Side-chain swaps in a nanobody against a bacterial DUF2200 protein

The target is a bacterial DUF2200 domain-containing protein, with this sequence: MQFGKVYPLLVSKAEKKGRTKEEADQIISWLTGYTAEAIEDAVQKQVTYGDFFRNAPRLNPNRKQIKGSVCGVRVEEIAEPLMQEIRYLDKLIDELPKERR

The binder is a 122-residue nanobody (VHH), which starts as: QVQLQESGGGLVQPGGSLRLSCAASGFIFSIGMMSWVRQAPGEGREWVSSIQVGDDRTYYDDSVKGRFTIARDNVKNTLYLLMDSLKSDDTAVYYCTTLQFGRSLSRVWFVWGQGTQVTVSS

Folding the sequences together gives this model.
């Protein structure tokens, strides 16, 4: 699976909550160490999700504190390493609150 | 509750320098990230630079790399952006923001300041 096919969905999910692409990029940057330009480069080069995480400049060690469910699965209980990394990102985007008045 | 207040903006000539400050009040988690984001008139928000709170690792947009420096003062709980070699393209409102988390990272949210205007004109 290519990261560039999923990235627009992550951004769209944030934007539907009244958040921005730039905020989604900051979450990805916190998790992986990529800059916004490096994220865009990964999208343009059609890198796989596996290579995206494997080549991350710095996977944030604090990501292992992420707990709870996304897509019906508790992220801390996922055994397959790549799937767990993917679900950490899904979880963080899912936890963004809707923009409220 | 974290509150952010930017200062240090102003009018400067091309090639000039400014130091922006962002005073944070309230609790900031040690695993969060603080960032500068700018918005020019009629444009979307553009990420400028970030610093990880815990290990102070820094990130820069390519357009400012080598010219801007992000730094944090842990004692004063203040974020800085040192801007050198300013260009007209750097004209924008500069916002300070924090990416914050709840306990066990069960919530994710951003806190934003009000912004400070930087104008680079000849």
């Amino acid at each position: 699976m290519q990261f560039g096919k999923v990235y627009p969905l992550l951004v769209s999910k944030a934007e539907k909550k009244g958040r921005t692409k730039e905020e989604a990029d900051q979450i990805i940057s916190w998790l992986t160490g990529y800059t916004a330009e490096a994220i865009e480069d990964a999208v343009q080069k059609q890198v796989t999700y596996g290579d995206f995480f494997r080549n991350a400049p710095r996977l944030n060690p604090n990501r292992k504190q992420i707990k709870g469910s996304v897509c019906g699965v508790r992220v801390e209980e996922i055994a397959e390493p790549l799937m767990q990394e993917i679900r950490y990102l899904d979880k963080l985007i899912d936890e963004l609150p809707k923009e409220r008045r | 509750q974290v509150q952010l207040q930017e200062s240090g903006g102003g009018l400067v000539q091309p090639g000039g320098s400014l130091r922006l400050s962002c005073a944070a009040s309230g609790f900031i988690f040690s695993i969060g990230m603080m960032s500068w984001v700018r918005q020019a008139p009629g444009e979307g928000r553009e990420w400028v630079s970030s610093i990880q709170v815990g290990d102070d690792r820094t990130y820069y947009d390519d357009s400012v790399k080598g010219r801007f420096t992000i730094a944090r003062d842990n004692v004063k709980n203040t974020l800085y952006l040192l801007m050198d070699s300013l260009k007209s393209d750097d004209t924008a409102v500069y916002y300070c923001t924090t990416l914050q988390f709840g306990r066990s990272l069960s919530r994710v949210w951003f806190v934003w300041g009000q912004g400070t205007q930087v104008t680079v004109s000849s």

The site is mostly helical. One stretch of the target presents E22, E23, Q26, I27, S29 and W30, and further helical residues include N62, Q65, L92 and E95. Loops supply G33, T35, R58, I66, K67, L96 and P97, among others. Numbering runs sequentially along each chain and follows no antibody scheme.

Every structure and every effect on binding here comes from computational prediction, with nothing measured. Each design is made from the best one so far, which I call the working design, and compared with it.

1. Predicted affinity following M33R turns out lower. In CDR1, the methionine lies against target Q26 and W30. Arginine stays on W30 and hydrogen bonds to target Q26 and S29, while binder W112 loses its contact with target E22. The new bonds may not repay the cost of putting a charge where a nonpolar side chain fits, so M33 stays.

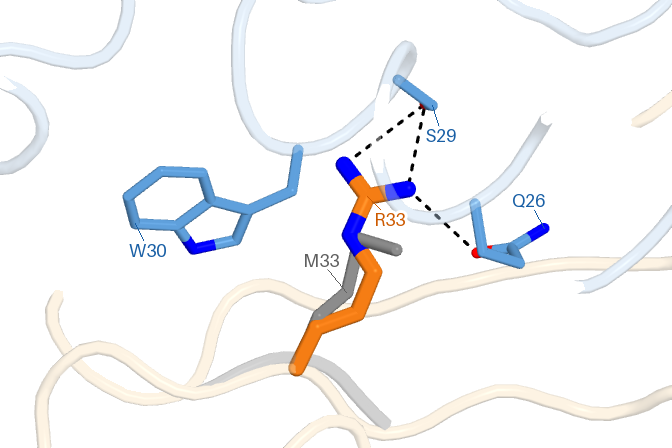
M33R beside target Q26, S29 and W30, with the old side chain in gray, the new one in orange and target residues in blue. Throughout, dashed lines are the polar contacts of just the one model drawn; only those that persist from model to model count as bonds in the text.

2. Against the target, L105N makes for a worse binder in the prediction. This CDR3 leucine rests on target Q65 and I66, whereas asparagine only grazes those two and K67. A polar amide is probably a poor substitute for hydrocarbon next to an isoleucine.

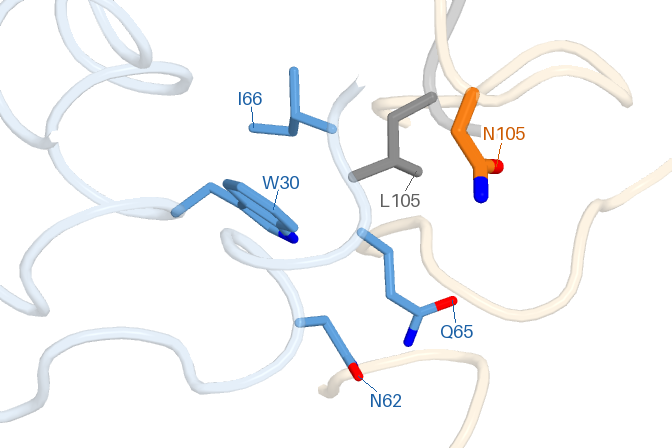
L105N with target W30, N62, Q65 and I66.

3. Variant L105F shows a computed gain in affinity. Phenylalanine keeps the leucine's contacts with target Q65 and I66 and also reaches W30, N62 and L92. Elsewhere, binder Q52 gains a hydrogen bond to target N60 and binder S104 settles against target K67, though binder W112 leaves target E22. The larger ring seems to span a hydrophobic patch that leucine only partly covers. F105 joins the working design.

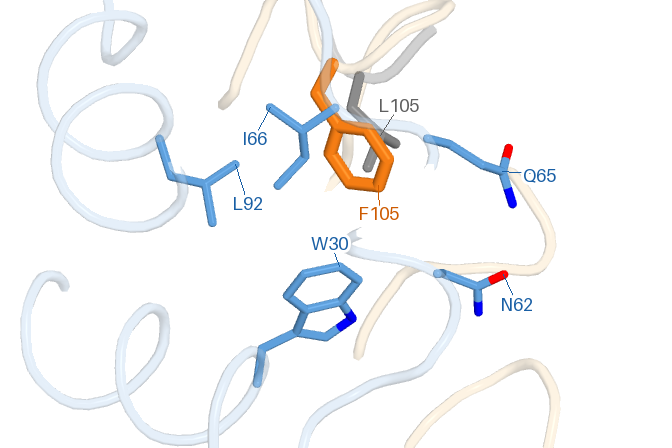
L105F among target W30, N62, Q65, I66 and L92.

4. The variant with D55N and F105G is likely to bind far less avidly than the working design. Before the swaps, D55 in CDR2 forms a salt bridge with target R58, and F105 covers the patch just described. One swap removes the charge and the other the whole side chain. The variant cannot be placed reliably on the target, so its contacts are unknown, and this design alone cannot divide the blame.

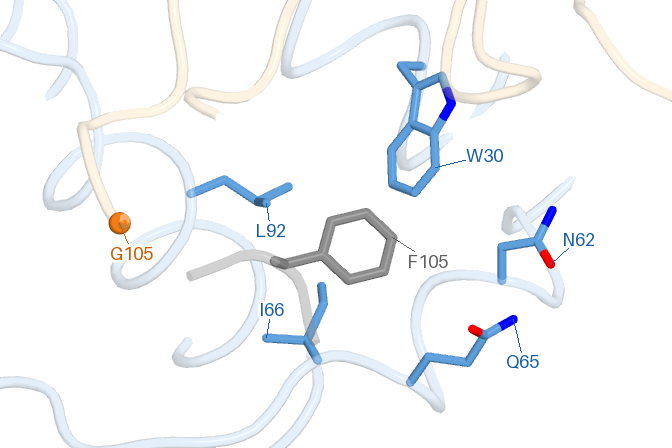
F105G, with the variant laid onto the earlier design's pose, near target W30, N62, Q65, I66 and L92.

5. Modelled affinity following R57D and F110H turns out far lower. Binder R57 in CDR2 sits close to the like charge of target R58, so an acid there looks reasonable on paper. F110 in CDR3 lies against target E23, Q26, I27 and L96, and histidine is smaller and more polar. No trustworthy pose emerges. Lost packing at 110 is a plausible cause, but neither swap is tested alone.

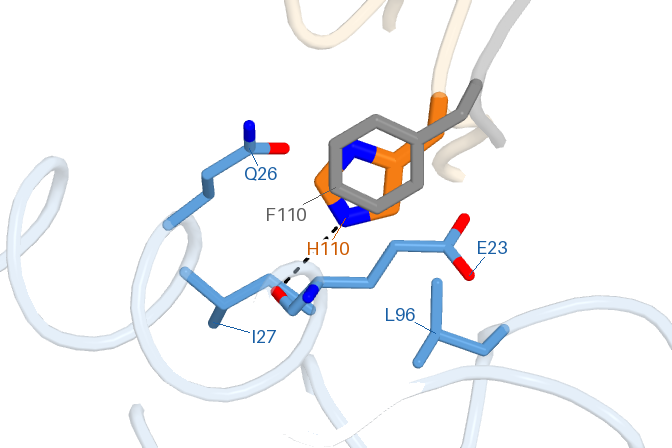
F110H with target E23, Q26, I27 and L96.

6. Together, R57Y and S104G make for a better predicted binder. Tyrosine keeps the contact with target R58 without a positive charge of its own. In CDR3, S104 has a backbone hydrogen bond and packing with target K67, while glycine only brushes Q65 and K67. Binder Y59 gains contact with target S29, binder W47 loses target D25 and S29, and binder F105 loses target N62. Relief of charge repulsion is a reasonable guess, though the credit belongs to the pair. Both swaps carry forward.

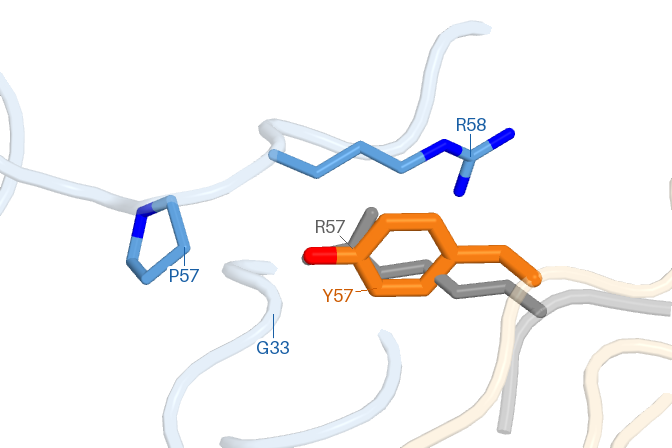
R57Y beside target G33, P57 and R58.

7. Variant F101I shows a computed loss in affinity. The CDR3 phenylalanine touches target W30 and L92, and isoleucine reaches only W30. Binder F105 also loses its contacts with both of those residues. That suggests the two rings work together, with F101 helping to seat F105.

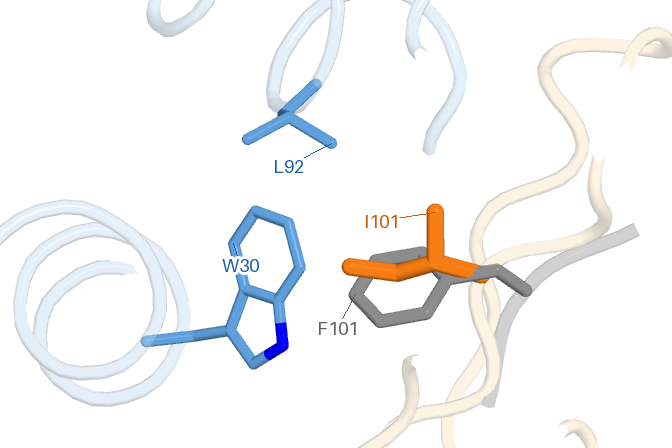
F101I with target W30 and L92.

8. The F105G variant is expected to bind far less avidly than the working design. The ring's packing against target W30, Q65, I66 and L92 gives way to glancing contacts with Q65, K91 and E95. Binder I31 and Q52 pick up target Q65 and W30 respectively, which evidently does not compensate. This swap is enough for a large loss by itself, so design 4 tells us little about D55N.

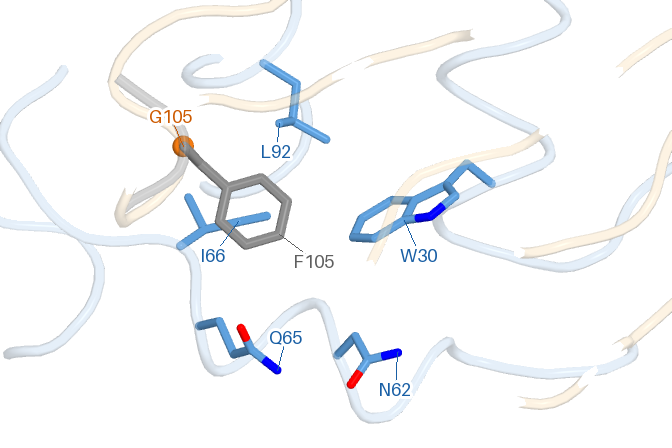
F105G among target W30, N62, Q65, I66 and L92.

9. Predicted affinity following Y59V and F105W turns out about unchanged. In CDR2, Y59 hydrogen bonds to the backbone of target S29 and lies against S29 and G33, while valine touches T35 instead. Tryptophan at 105 loses target W30, keeps Q65, I66 and L92, and adds a hydrogen bond to the Q65 backbone. Another aromatic seems acceptable here, although one swap could be masking the other. Neither is kept.

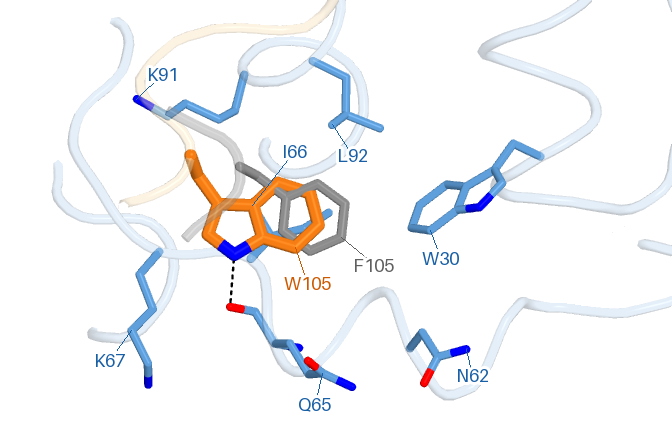
F105W with target W30, N62, Q65, I66, K67, K91 and L92.

10. Against the target, F110Y makes for a far worse binder in the model. Tyrosine stays against target E23 and Q26, hydrogen bonds to Q26 and makes a backbone hydrogen bond to R19, but it loses I27 and L96. Binder V108 also comes off target L92, and binder W112 loses packing with target E23. Accommodating the hydroxyl apparently pulls the ring from its nonpolar partners and disturbs its neighbours.

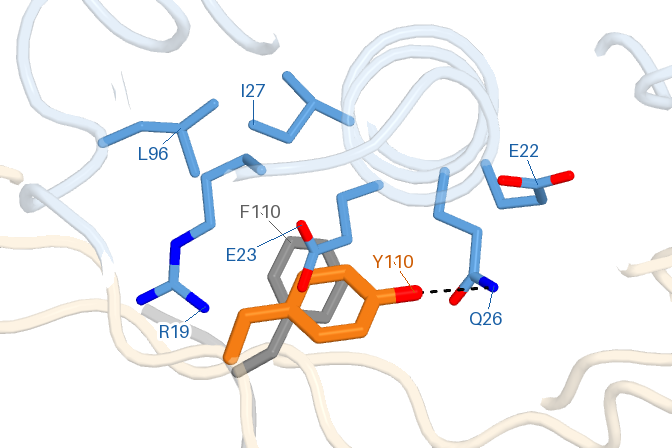
F110Y with target R19, E22, E23, Q26, I27 and L96.

11. Variant G104N shows essentially no change in computed affinity. Glycine skims target Q65 and K67, and asparagine does much the same, with a faint touch on I66. Neither engages the target much, which may explain the tie. G104 stays.

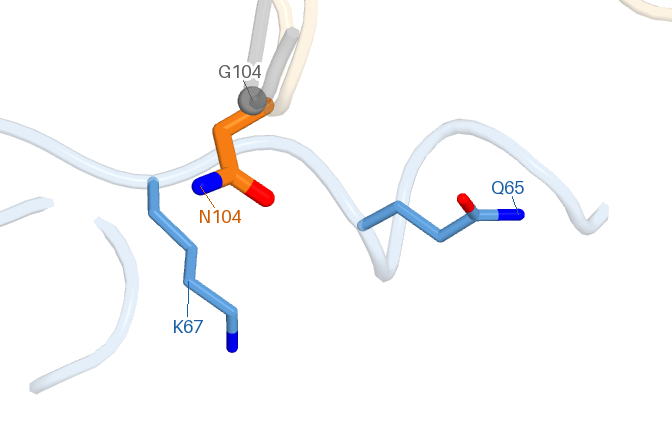
G104N near target Q65 and K67.

12. The W109F variant is likely to bind about as well as the working design. Either ring at this CDR3 position rests on target P97. Proline pairs well with aromatic faces, and the smaller ring appears sufficient. With nothing gained, W109 remains.

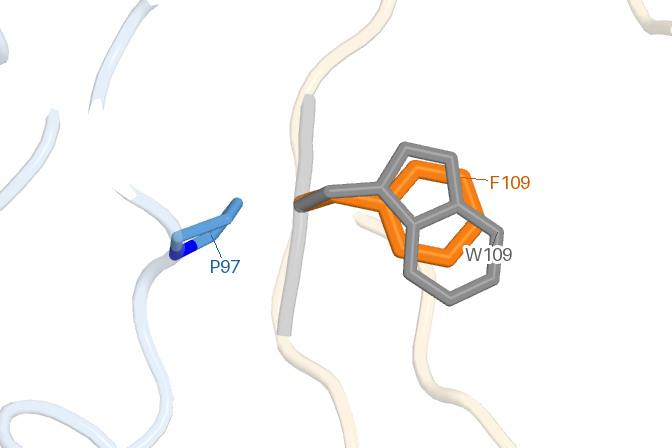
W109F beside target P97.

13. Modelled affinity following Y59S turns out higher. Serine gives up the tyrosine's hydrogen bond to target S29 and its packing with S29 and G33, and hardly reaches T35. However, binder Q52 gains a hydrogen bond to target R58, and binder Y57 now meets target G33. The smaller residue may leave room for its CDR2 neighbours to settle. Valine in design 9 comes with the same Q52 bond, but its effect is mixed with that of F105W. S59 joins the working design.

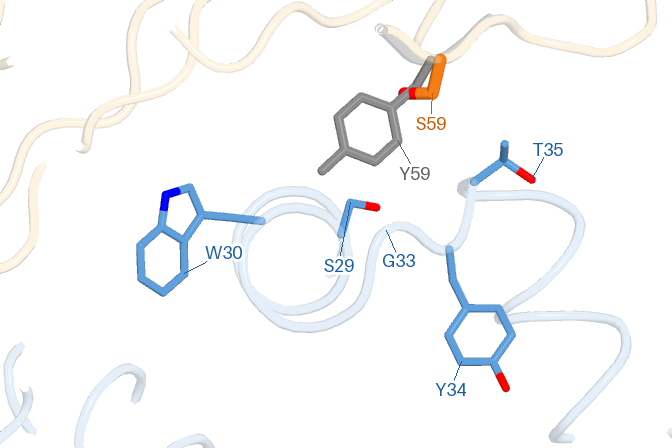
Y59S with target S29, W30, G33, Y34 and T35.

14. Against the target, F105I makes for a worse predicted binder. Isoleucine holds target Q65 and I66 but loses W30 and L92, leaving the same partners as the starting leucine. A branched aliphatic side chain seems too short to cross the patch.

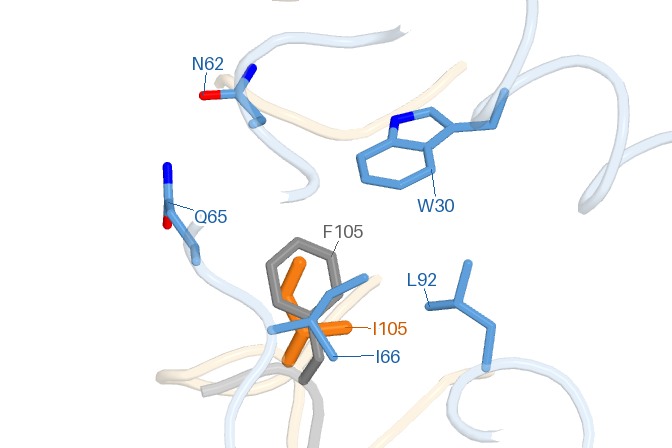
F105I among target W30, N62, Q65, I66 and L92.

15. Variant F105M shows a computed loss in affinity. Methionine retains target W30, Q65 and I66 but misses L92, and binder V108 loses its backbone hydrogen bond with target E95. Since tryptophan in design 9 keeps L92 without W30, reaching L92 may be the more important part of the ring's job.

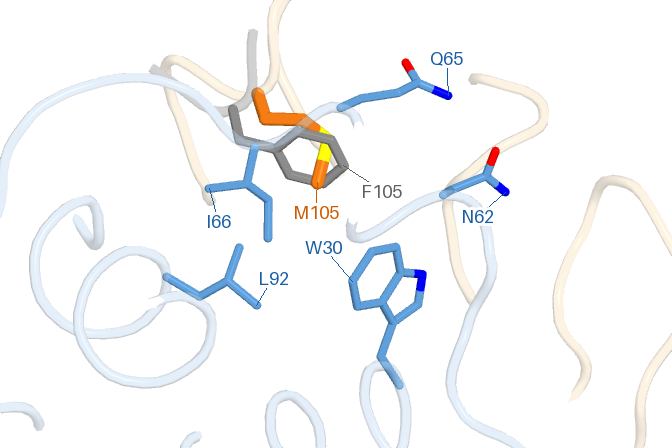
F105M with target W30, N62, Q65, I66 and L92.

16. The variant with S35L and F105M is expected to bind far less avidly than the working design. In CDR1, S35 hydrogen bonds to target Q26, whereas leucine can only press against it. Methionine again misses target L92, and binder W112 loses its hydrogen bond to target E23. The drop is larger than for F105M alone, so S35L appears to add harm, probably by replacing a small polar partner with nonpolar bulk.

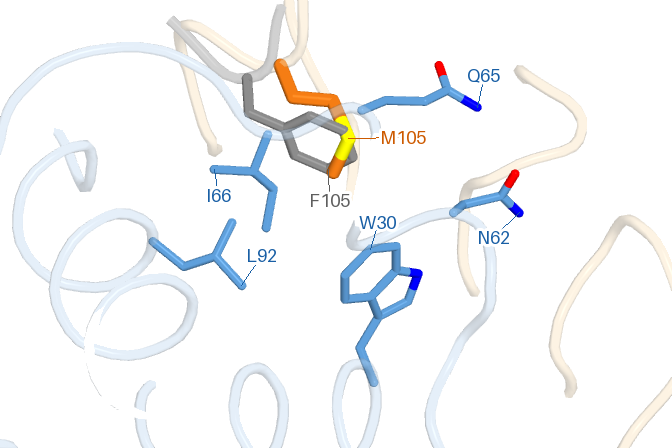
F105M in the double swap, with target W30, N62, Q65, I66 and L92.

The best overall is design 13, which carries R57Y, Y59S, S104G and L105F. It is predicted to bind far better than the start, and its interface is modelled with confidence. Its sequence is: QVQLQESGGGLVQPGGSLRLSCAASGFIFSIGMMSWVRQAPGEGREWVSSIQVGDDYTSYDDSVKGRFTIARDNVKNTLYLLMDSLKSDDTAVYYCTTLQFGRGFSRVWFVWGQGTQVTVSS

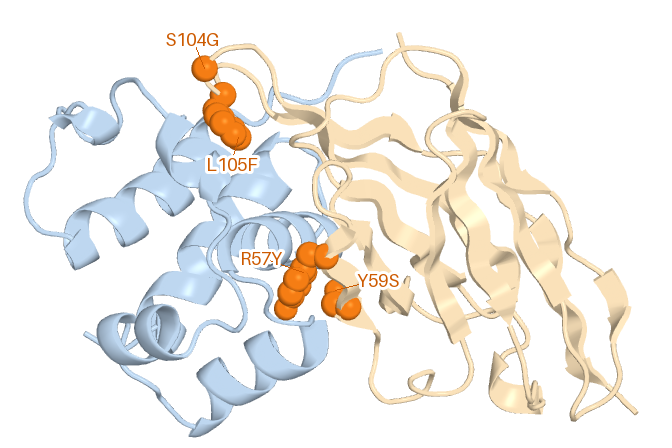
The whole final complex, with the target in pale blue, the binder in pale orange and the side chains that differ from the start as orange spheres.

What the predictions favor against this target is, above all, a hydrophobic CDR3 face over target I27, W30, I66, L92 and L96. Binder positions 101, 105 and 110 carry it, and phenylalanine is the best supported choice at each. Position 105 appears to need a ring that reaches target L92, since aliphatic residues fall short and glycine is very costly. Avoid isoleucine at 101 and even an added hydroxyl at 110. Binder positions 104 and 109 are more forgiving, at least for the swaps tried.

Around that face, the predictions favor methionine at binder 33 and a small hydrogen-bonding residue at binder 35, both facing target Q26. In CDR2 they favor serine at 59 and, tested only alongside G104, a neutral tyrosine at 57 against target R58. Binder D55 keeps its salt bridge to that arginine, though its separate worth is untested. Finally, avoid trading nonpolar fit for extra hydrogen bonds, since M33R and F110Y both add such bonds and both lower predicted affinity.